# Mutating a minibinder against a Caldisphaera PadR protein

The target is a transcription regulator PadR N-terminal domain-containing protein from Caldisphaera, possibly just one domain of it.

Target sequence: MVSNFMKIQEDEETQLKGAKAYRESLLYLVLRILAEKPSHGYEIMKKIEEMTHGRWKPAAGTLYPLLDNMQNEGLIEIKSYEQEGVRGGKKIVYSLTFNGWLMLKDQLINKISIYTSMINYIIMGGIDAMRRQGFENESEEVCNTLKEWLNKLDLELEGYCKK

The site is mostly helical, and the 79-residue minibinder meets it chiefly through its second helix.

Starting binder: DDEELDELEQEGQDIIDAYENGEISADEAFIYMFIALEGVFSYVIENESSGSSSSDEERAKELADKFLAYLSEFEAAAQ

Folding the sequences together gives this model.
Amino acid sequence: MVSNFMKIQEDEETQLKGAKAYRESLLYLVLRILAEKPSHGYEIMKKIEEMTHGRWKPAAGTLYPLLDNMQNEGLIEIKSYEQEGVRGGKKIVYSLTFNGWLMLKDQLINKISIYTSMINYIIMGGIDAMRRQGFENESEEVCNTLKEWLNKLDLELEGYCKK
Amino acid sequence: DDEELDELEQEGQDIIDAYENGEISADEAFIYMFIALEGVFSYVIENESSGSSSSDEERAKELADKFLAYLSEFEAAAQ
């Protein structure tokens, strides 16, 4: 069902079964953006483009139905309406609800699991492959580099995380 | 189960087809494929303790390898 998503015009609302990963990633970014600052839909679209270095600009026809769904599910709420100039229309400003903050926490924990699994498969799998092929000095250089980086991160987090 | 792996495989193939048909840019293909790859690893994590078949595990690894290869291709094309 990703193919239906890829072919859908920007202004059309659609529910895509094969676009689960896309929808979850967009959901995460909306939560992350609203955690920084209450925002209206256009600001959210621009921020996603900025955070992805121009690689991803979700269409209004995709984002606004997602925002409606998130509001109906109790994850976000209307905080205010902002007037755009004297003659501009009002824009809905959204913010996270308590449940929106809880969802953000769950999403962050889930991403830790996903990225840790990627490191295990890609990096440690590569070290294992190099060892099997007799590149022992090279594999240990990679292994020690990873270990050094993790030790530095652990020390940083020791002061960063509060008990 | 097999249905979720079928969906993940189709998701990746649809991205490849859209790129090859010129419907999306290399930049778009890169981000969409990274999202698809997150889906594969999410599947692996969810099914590690469920007693997945060895064929399902091998298939998930094949999808991960395929998606990683395309990520590298899309990254290079986006330069």

All structures and outcomes here are computed, not measured. Each design is built on and compared with the best so far, called the working design.

## E38F + L68V

Would E38F + L68V mature affinity? No, predicted affinity erodes sharply, and no reliable pose emerges.

Binder Glu38 starts with a salt bridge to target Lys111 and a hydrogen bond to Tyr115, neither of which phenylalanine can make. Binder Leu68, originally against target Tyr121 and Ile122, also shortens, so either mutation could contribute.

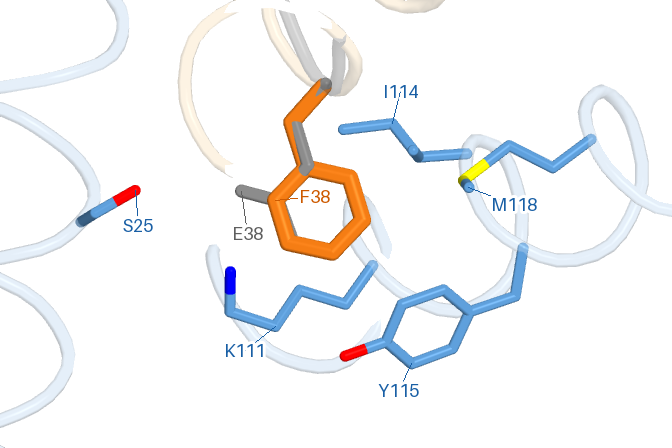
E38F near target Lys111 and Tyr115, with the old side chain gray, the new one orange and target residues blue. Dashes in these pictures mark polar contacts in a single prediction; the discussion ignores those that don't recur across predictions.

## Y32K + L37Y

Is Y32K + L37Y affinity-enhancing, affinity-reducing or neutral? It is predicted to be affinity-reducing.

Binder Tyr32 rests against target Met6 and Tyr22, whereas lysine finds no lasting partner. Binder Tyr37 keeps leucine's contact with target Met118 and adds Ile122, but the pose moves and binder Asp65 and Leu68 stop packing against target Tyr121.

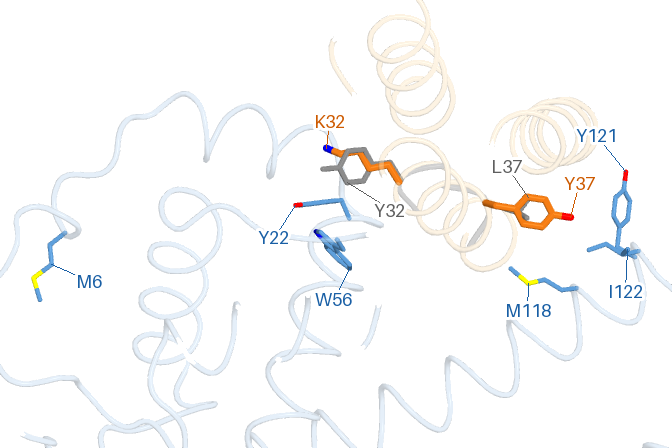
Y32K + L37Y with target Met6, Tyr22, Met118 and Ile122.

## I45V

What's the binding outcome of I45V? A predicted improvement, making this the working design.

Binder Ile45 touches target Ser113, Ile114 and Ser117, while the smaller valine keeps only Ser113. Binder Phe34 and Glu38 also lose some packing, so the contacts do not explain the gain.

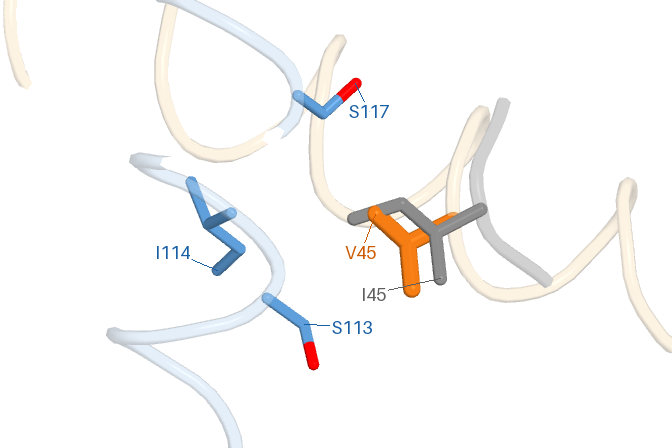
I45V beside target Ser113, Ile114 and Ser117.

## D27G + I35M

True or false: does D27G + I35M weaken binding? False, predicted binding strengthens, and both mutations join I45V in the working design.

Binder Gly27 gives up aspartate's salt bridge to target Arg55. Binder Met35 retains isoleucine's contacts with target Ala21, Ser25 and Trp56 and also reaches Tyr22. A longer, flexible side chain may fit these aromatic neighbours better, although the credit belongs to the pair.

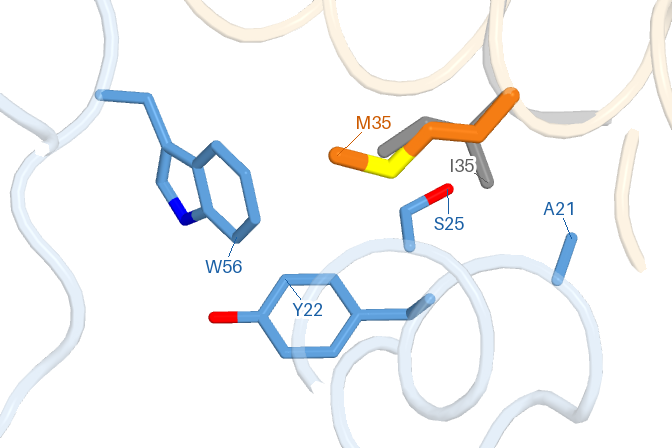
I35M among target Ala21, Tyr22, Ser25 and Trp56.

## E11K + I15R

How does binding fare with E11K + I15R? It is severely impaired in the prediction.

In the binder's first helix, Glu11 touches target Ala19 and hydrogen-bonds to the Lys20 backbone, while Ile15 contacts target Leu16. Lys11 lies against target Tyr22 instead, Arg15 has no stable contact, and the pose changes. Two positive charges may suit this lysine-bearing stretch of the target poorly.

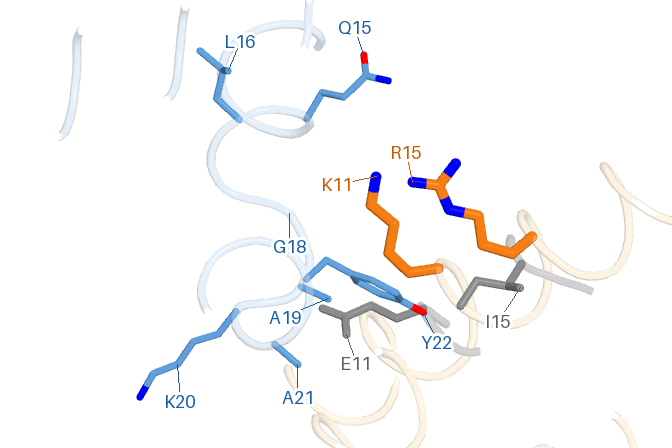
E11K + I15R near target Leu16, Ala19, Lys20 and Tyr22.

## Y32V

How does Y32V change affinity? The prediction is that it lowers it.

In the working design, binder Tyr32 lies against target Tyr22 and Trp56. Valine touches Ala21 and Tyr22 but misses Trp56, and binder Met35 loses target Tyr22. A short, branched side chain probably cannot replace the ring's broad surface.

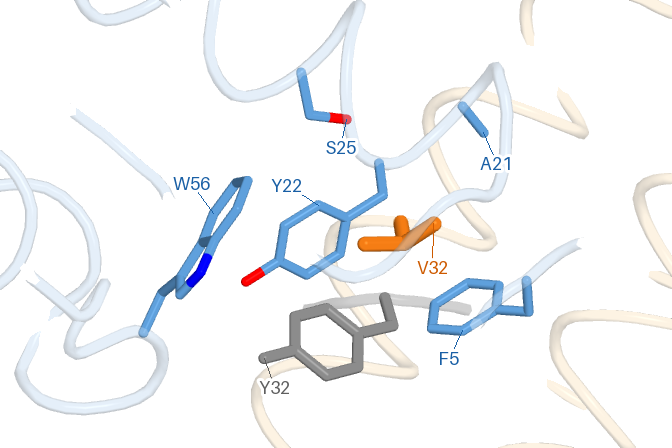
Y32V with target Ala21, Tyr22 and Trp56.

## K61I

Would K61I count as affinity-maturing? No, computed affinity falls.

Lysine and isoleucine at this position in the binder's third helix both touch target Tyr121, so the contacts leave the decline unexplained.

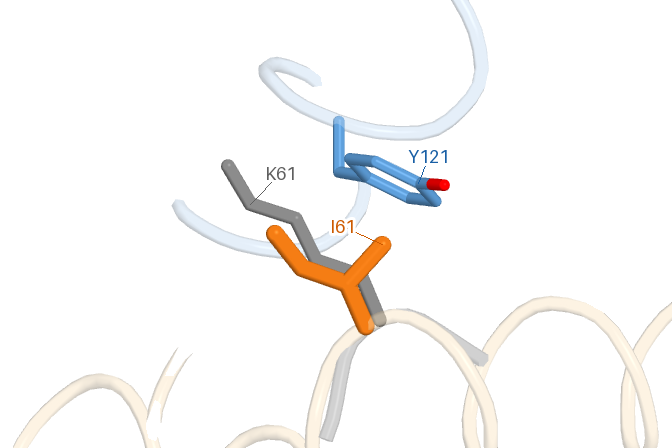
K61I beside target Tyr121.

## F41E + Q79Y

Does F41E + Q79Y enhance affinity, reduce it or leave it alone? It greatly reduces predicted affinity, leaving no dependable pose.

Binder Phe41 covers target Ser117, Met118 and Tyr121, a largely nonpolar patch where a carboxylate would be costly to bury. The binder's terminal Gln79 only grazes target Arg55, making F41E the likelier cause, though it is not isolated.

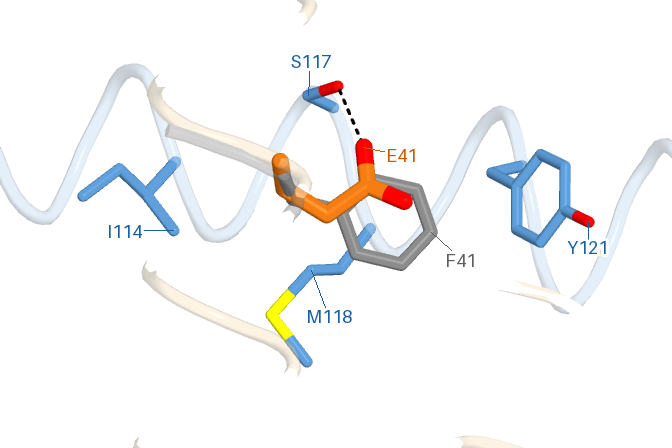
F41E facing target Ser117, Met118 and Tyr121.

## F41H + S42T

What happens to binding with F41H + S42T? A large predicted reduction.

Binder His41 keeps phenylalanine's three partners and adds a hydrogen bond to target Ser117. Binder Thr42 only brushes target Ile114, against which serine packs, and binder Glu38 loses target Ile114 and Met118. The new bond may not compensate for a more polar ring and looser packing nearby.

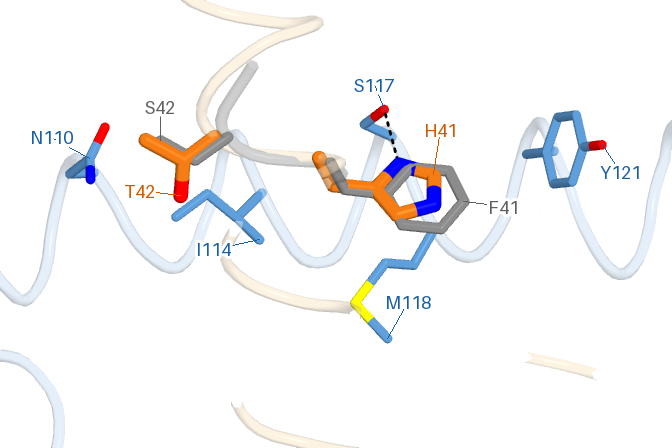
F41H + S42T with target Ile114, Ser117, Met118 and Tyr121.

## F30L + E38G

Is it true that F30L + E38G makes a weaker binder? True, it is modelled as far weaker.

Binder residue 30 hardly meets target Arg55 before or after. Binder Gly38, however, forfeits the bonds to target Lys111 and Tyr115 and most of glutamate's packing. That loss, with glycine's tendency to destabilise helices, is the more plausible cause.

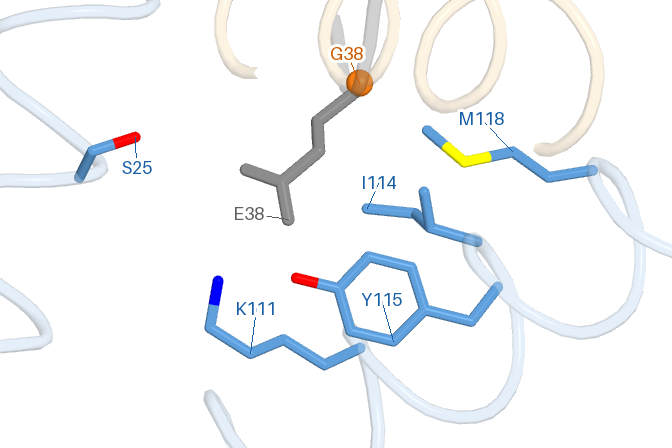
E38G near target Lys111, Ile114, Tyr115 and Met118.

## Y32F + A36V

How would you characterise binding after Y32F + A36V? Predicted binding improves, and both mutations enter the working design.

Binder Phe32 keeps tyrosine's contacts with target Tyr22 and Trp56 and adds Phe5 and Met6. Binder Ala36 only skims target Ala21, whereas Val36 meets Phe5, as binder Glu11 and Ile15 now do. Together, losing a hydroxyl and adding nonpolar bulk appear to create a hydrophobic seat for target Phe5.

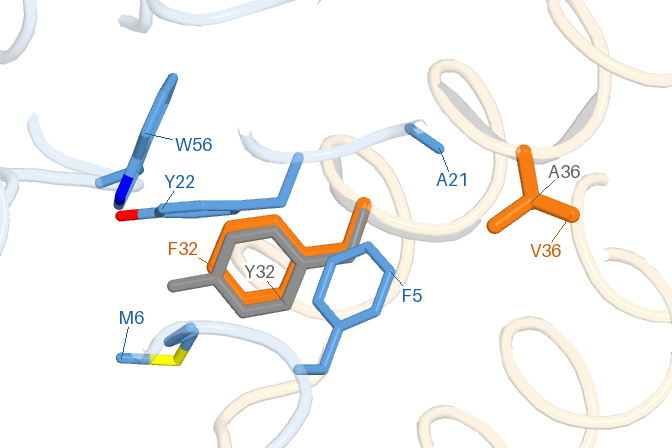
Y32F + A36V with target Phe5, Met6, Tyr22 and Trp56.

## E23P + F32Y

What does E23P + F32Y do to affinity? It lowers the predicted affinity.

Binder loop residue 23 scarcely touches the target in either form. Restoring binder Tyr32 preserves contact with target Tyr22 and Trp56 but loses Phe5 and Met6, and binder Glu11, Ile15 and Met35 lose target Phe5 too. The hydroxyl probably disturbs this cluster, though proline may contribute.

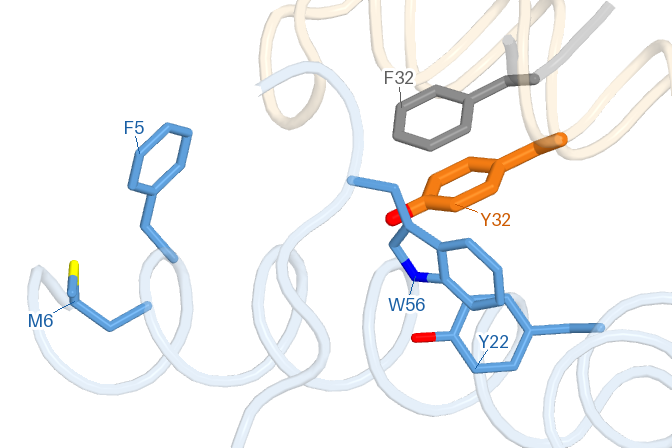
F32Y among target Phe5, Met6, Tyr22 and Trp56.

## F41I

Would F41I mature affinity? No, modelled affinity drops steeply.

Binder Ile41 retains target Ser117, Met118 and Tyr121 and adds Ile122, yet the binder repositions and its Glu11 and Ile15 lose target Phe5. Hydrophobicity alone seems insufficient here, and phenylalanine's flat shape may help set the whole pose.

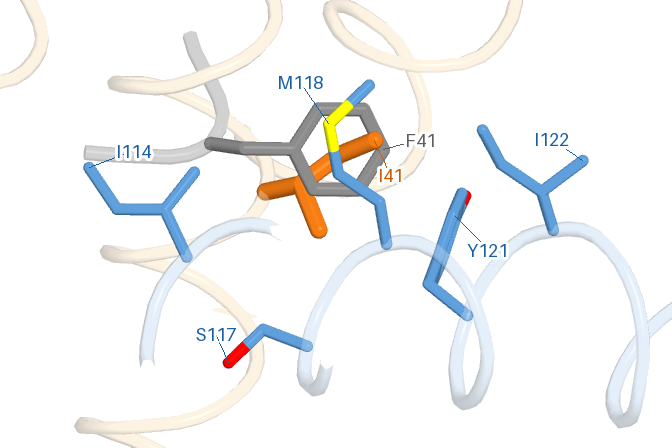
F41I with target Ser117, Met118, Tyr121 and Ile122.

## M35V

Should M35V be classed as enhancing, reducing or neutral? It strongly reduces predicted affinity.

Binder Met35 spans target Phe5, Ala21, Tyr22, Ser25 and Trp56. Valine keeps Ala21 and Ser25 and picks up Glu24, but loses all three aromatic partners. Binder Glu11 and Ile15 also part from target Phe5, suggesting that methionine's reach holds the cluster together.

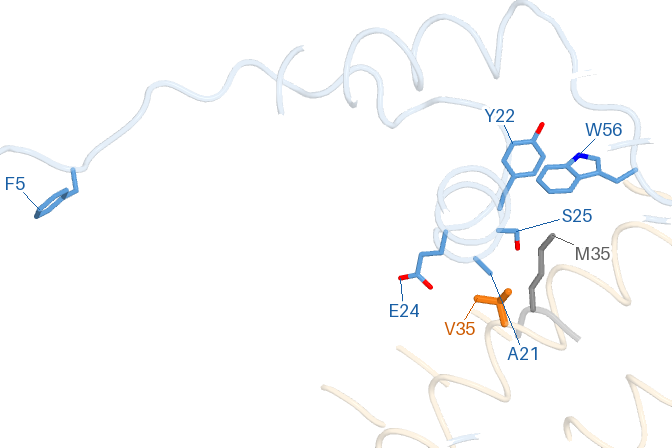
M35V with target Phe5, Ala21, Tyr22, Glu24, Ser25 and Trp56.

## E38D

What's the outcome for binding with E38D? A predicted reduction.

Binder Asp38 preserves the salt bridge to target Lys111 and the hydrogen bond to Tyr115, but no longer packs against Ile114. Glutamate's extra methylene probably supplies useful packing while positioning the charge.

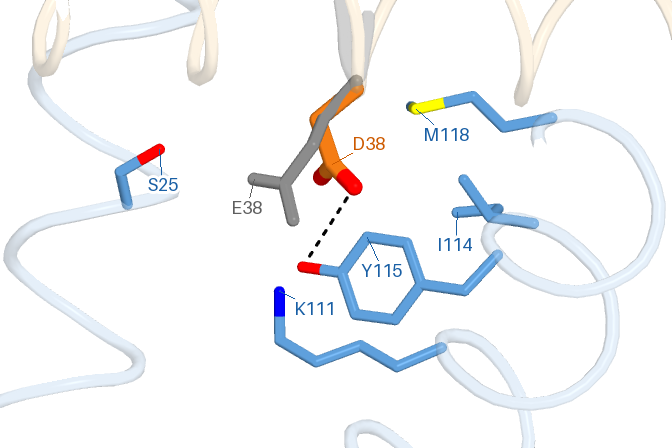
E38D beside target Lys111, Ile114 and Tyr115.

## N21F + F32W

True or false: is N21F + F32W a weaker binder? True, according to the prediction.

Binder residue 21 makes no persistent target contact either way. Binder Trp32 keeps target Tyr22 and Trp56 but trades Phe5 and Met6 for Leu16, while binder Glu11, Ile15 and Met35 lose target Phe5. The larger ring may crowd Phe5 out, although N21F could act indirectly.

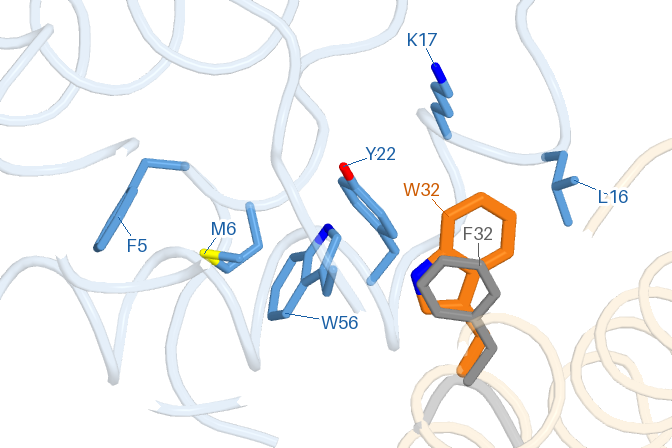
F32W with target Phe5, Met6, Leu16, Tyr22 and Trp56.

## The resulting binder

The best design carries D27G + Y32F + I35M + A36V + I45V. Its interface is confidently modelled, and its predicted binding is far better than at the start.

Final binder: DDEELDELEQEGQDIIDAYENGEISAGEAFIFMFMVLEGVFSYVVENESSGSSSSDEERAKELADKFLAYLSEFEAAAQ

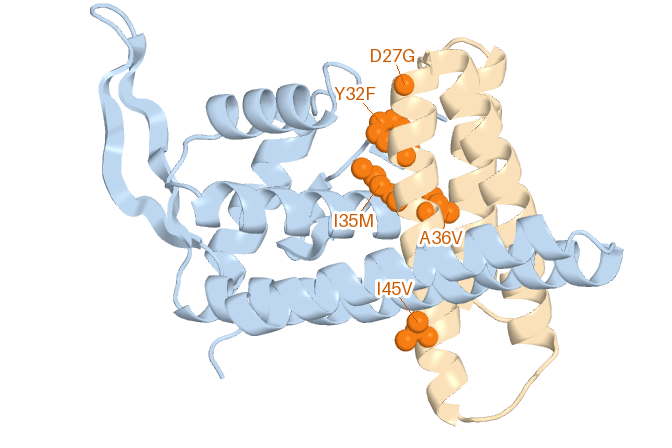
The final complex, with the target pale blue, the binder pale orange and side chains that differ from the start as orange spheres.

## What this target wants

The predictions favor a hydrophobic cluster against target Phe5, Met6, Tyr22 and Trp56, built from binder Phe32, a long, flexible Met35 and Val36. Binder Glu11 and Ile15 flank it, with Glu11 hydrogen-bonding to the target backbone, while binder Ile31 also contacts target Trp56.

Along the target helix bearing Lys111 to Tyr121, they favor binder Glu38, which combines charge with reach, and the flat, nonpolar Phe41. Valine is preferred to isoleucine at binder position 45, and lysine to isoleucine at 61. Binder Asp27's salt bridge appears dispensable, at least alongside Met35.

The predictions argue against shortening binder residues 32, 35 or 38, or putting isoleucine at 41. More tentatively, since these come from paired mutations, they disfavor a hydroxyl, charge or larger ring at 32, losing the charge at 38, polar residues at 41, and positive charges at 11 and 15.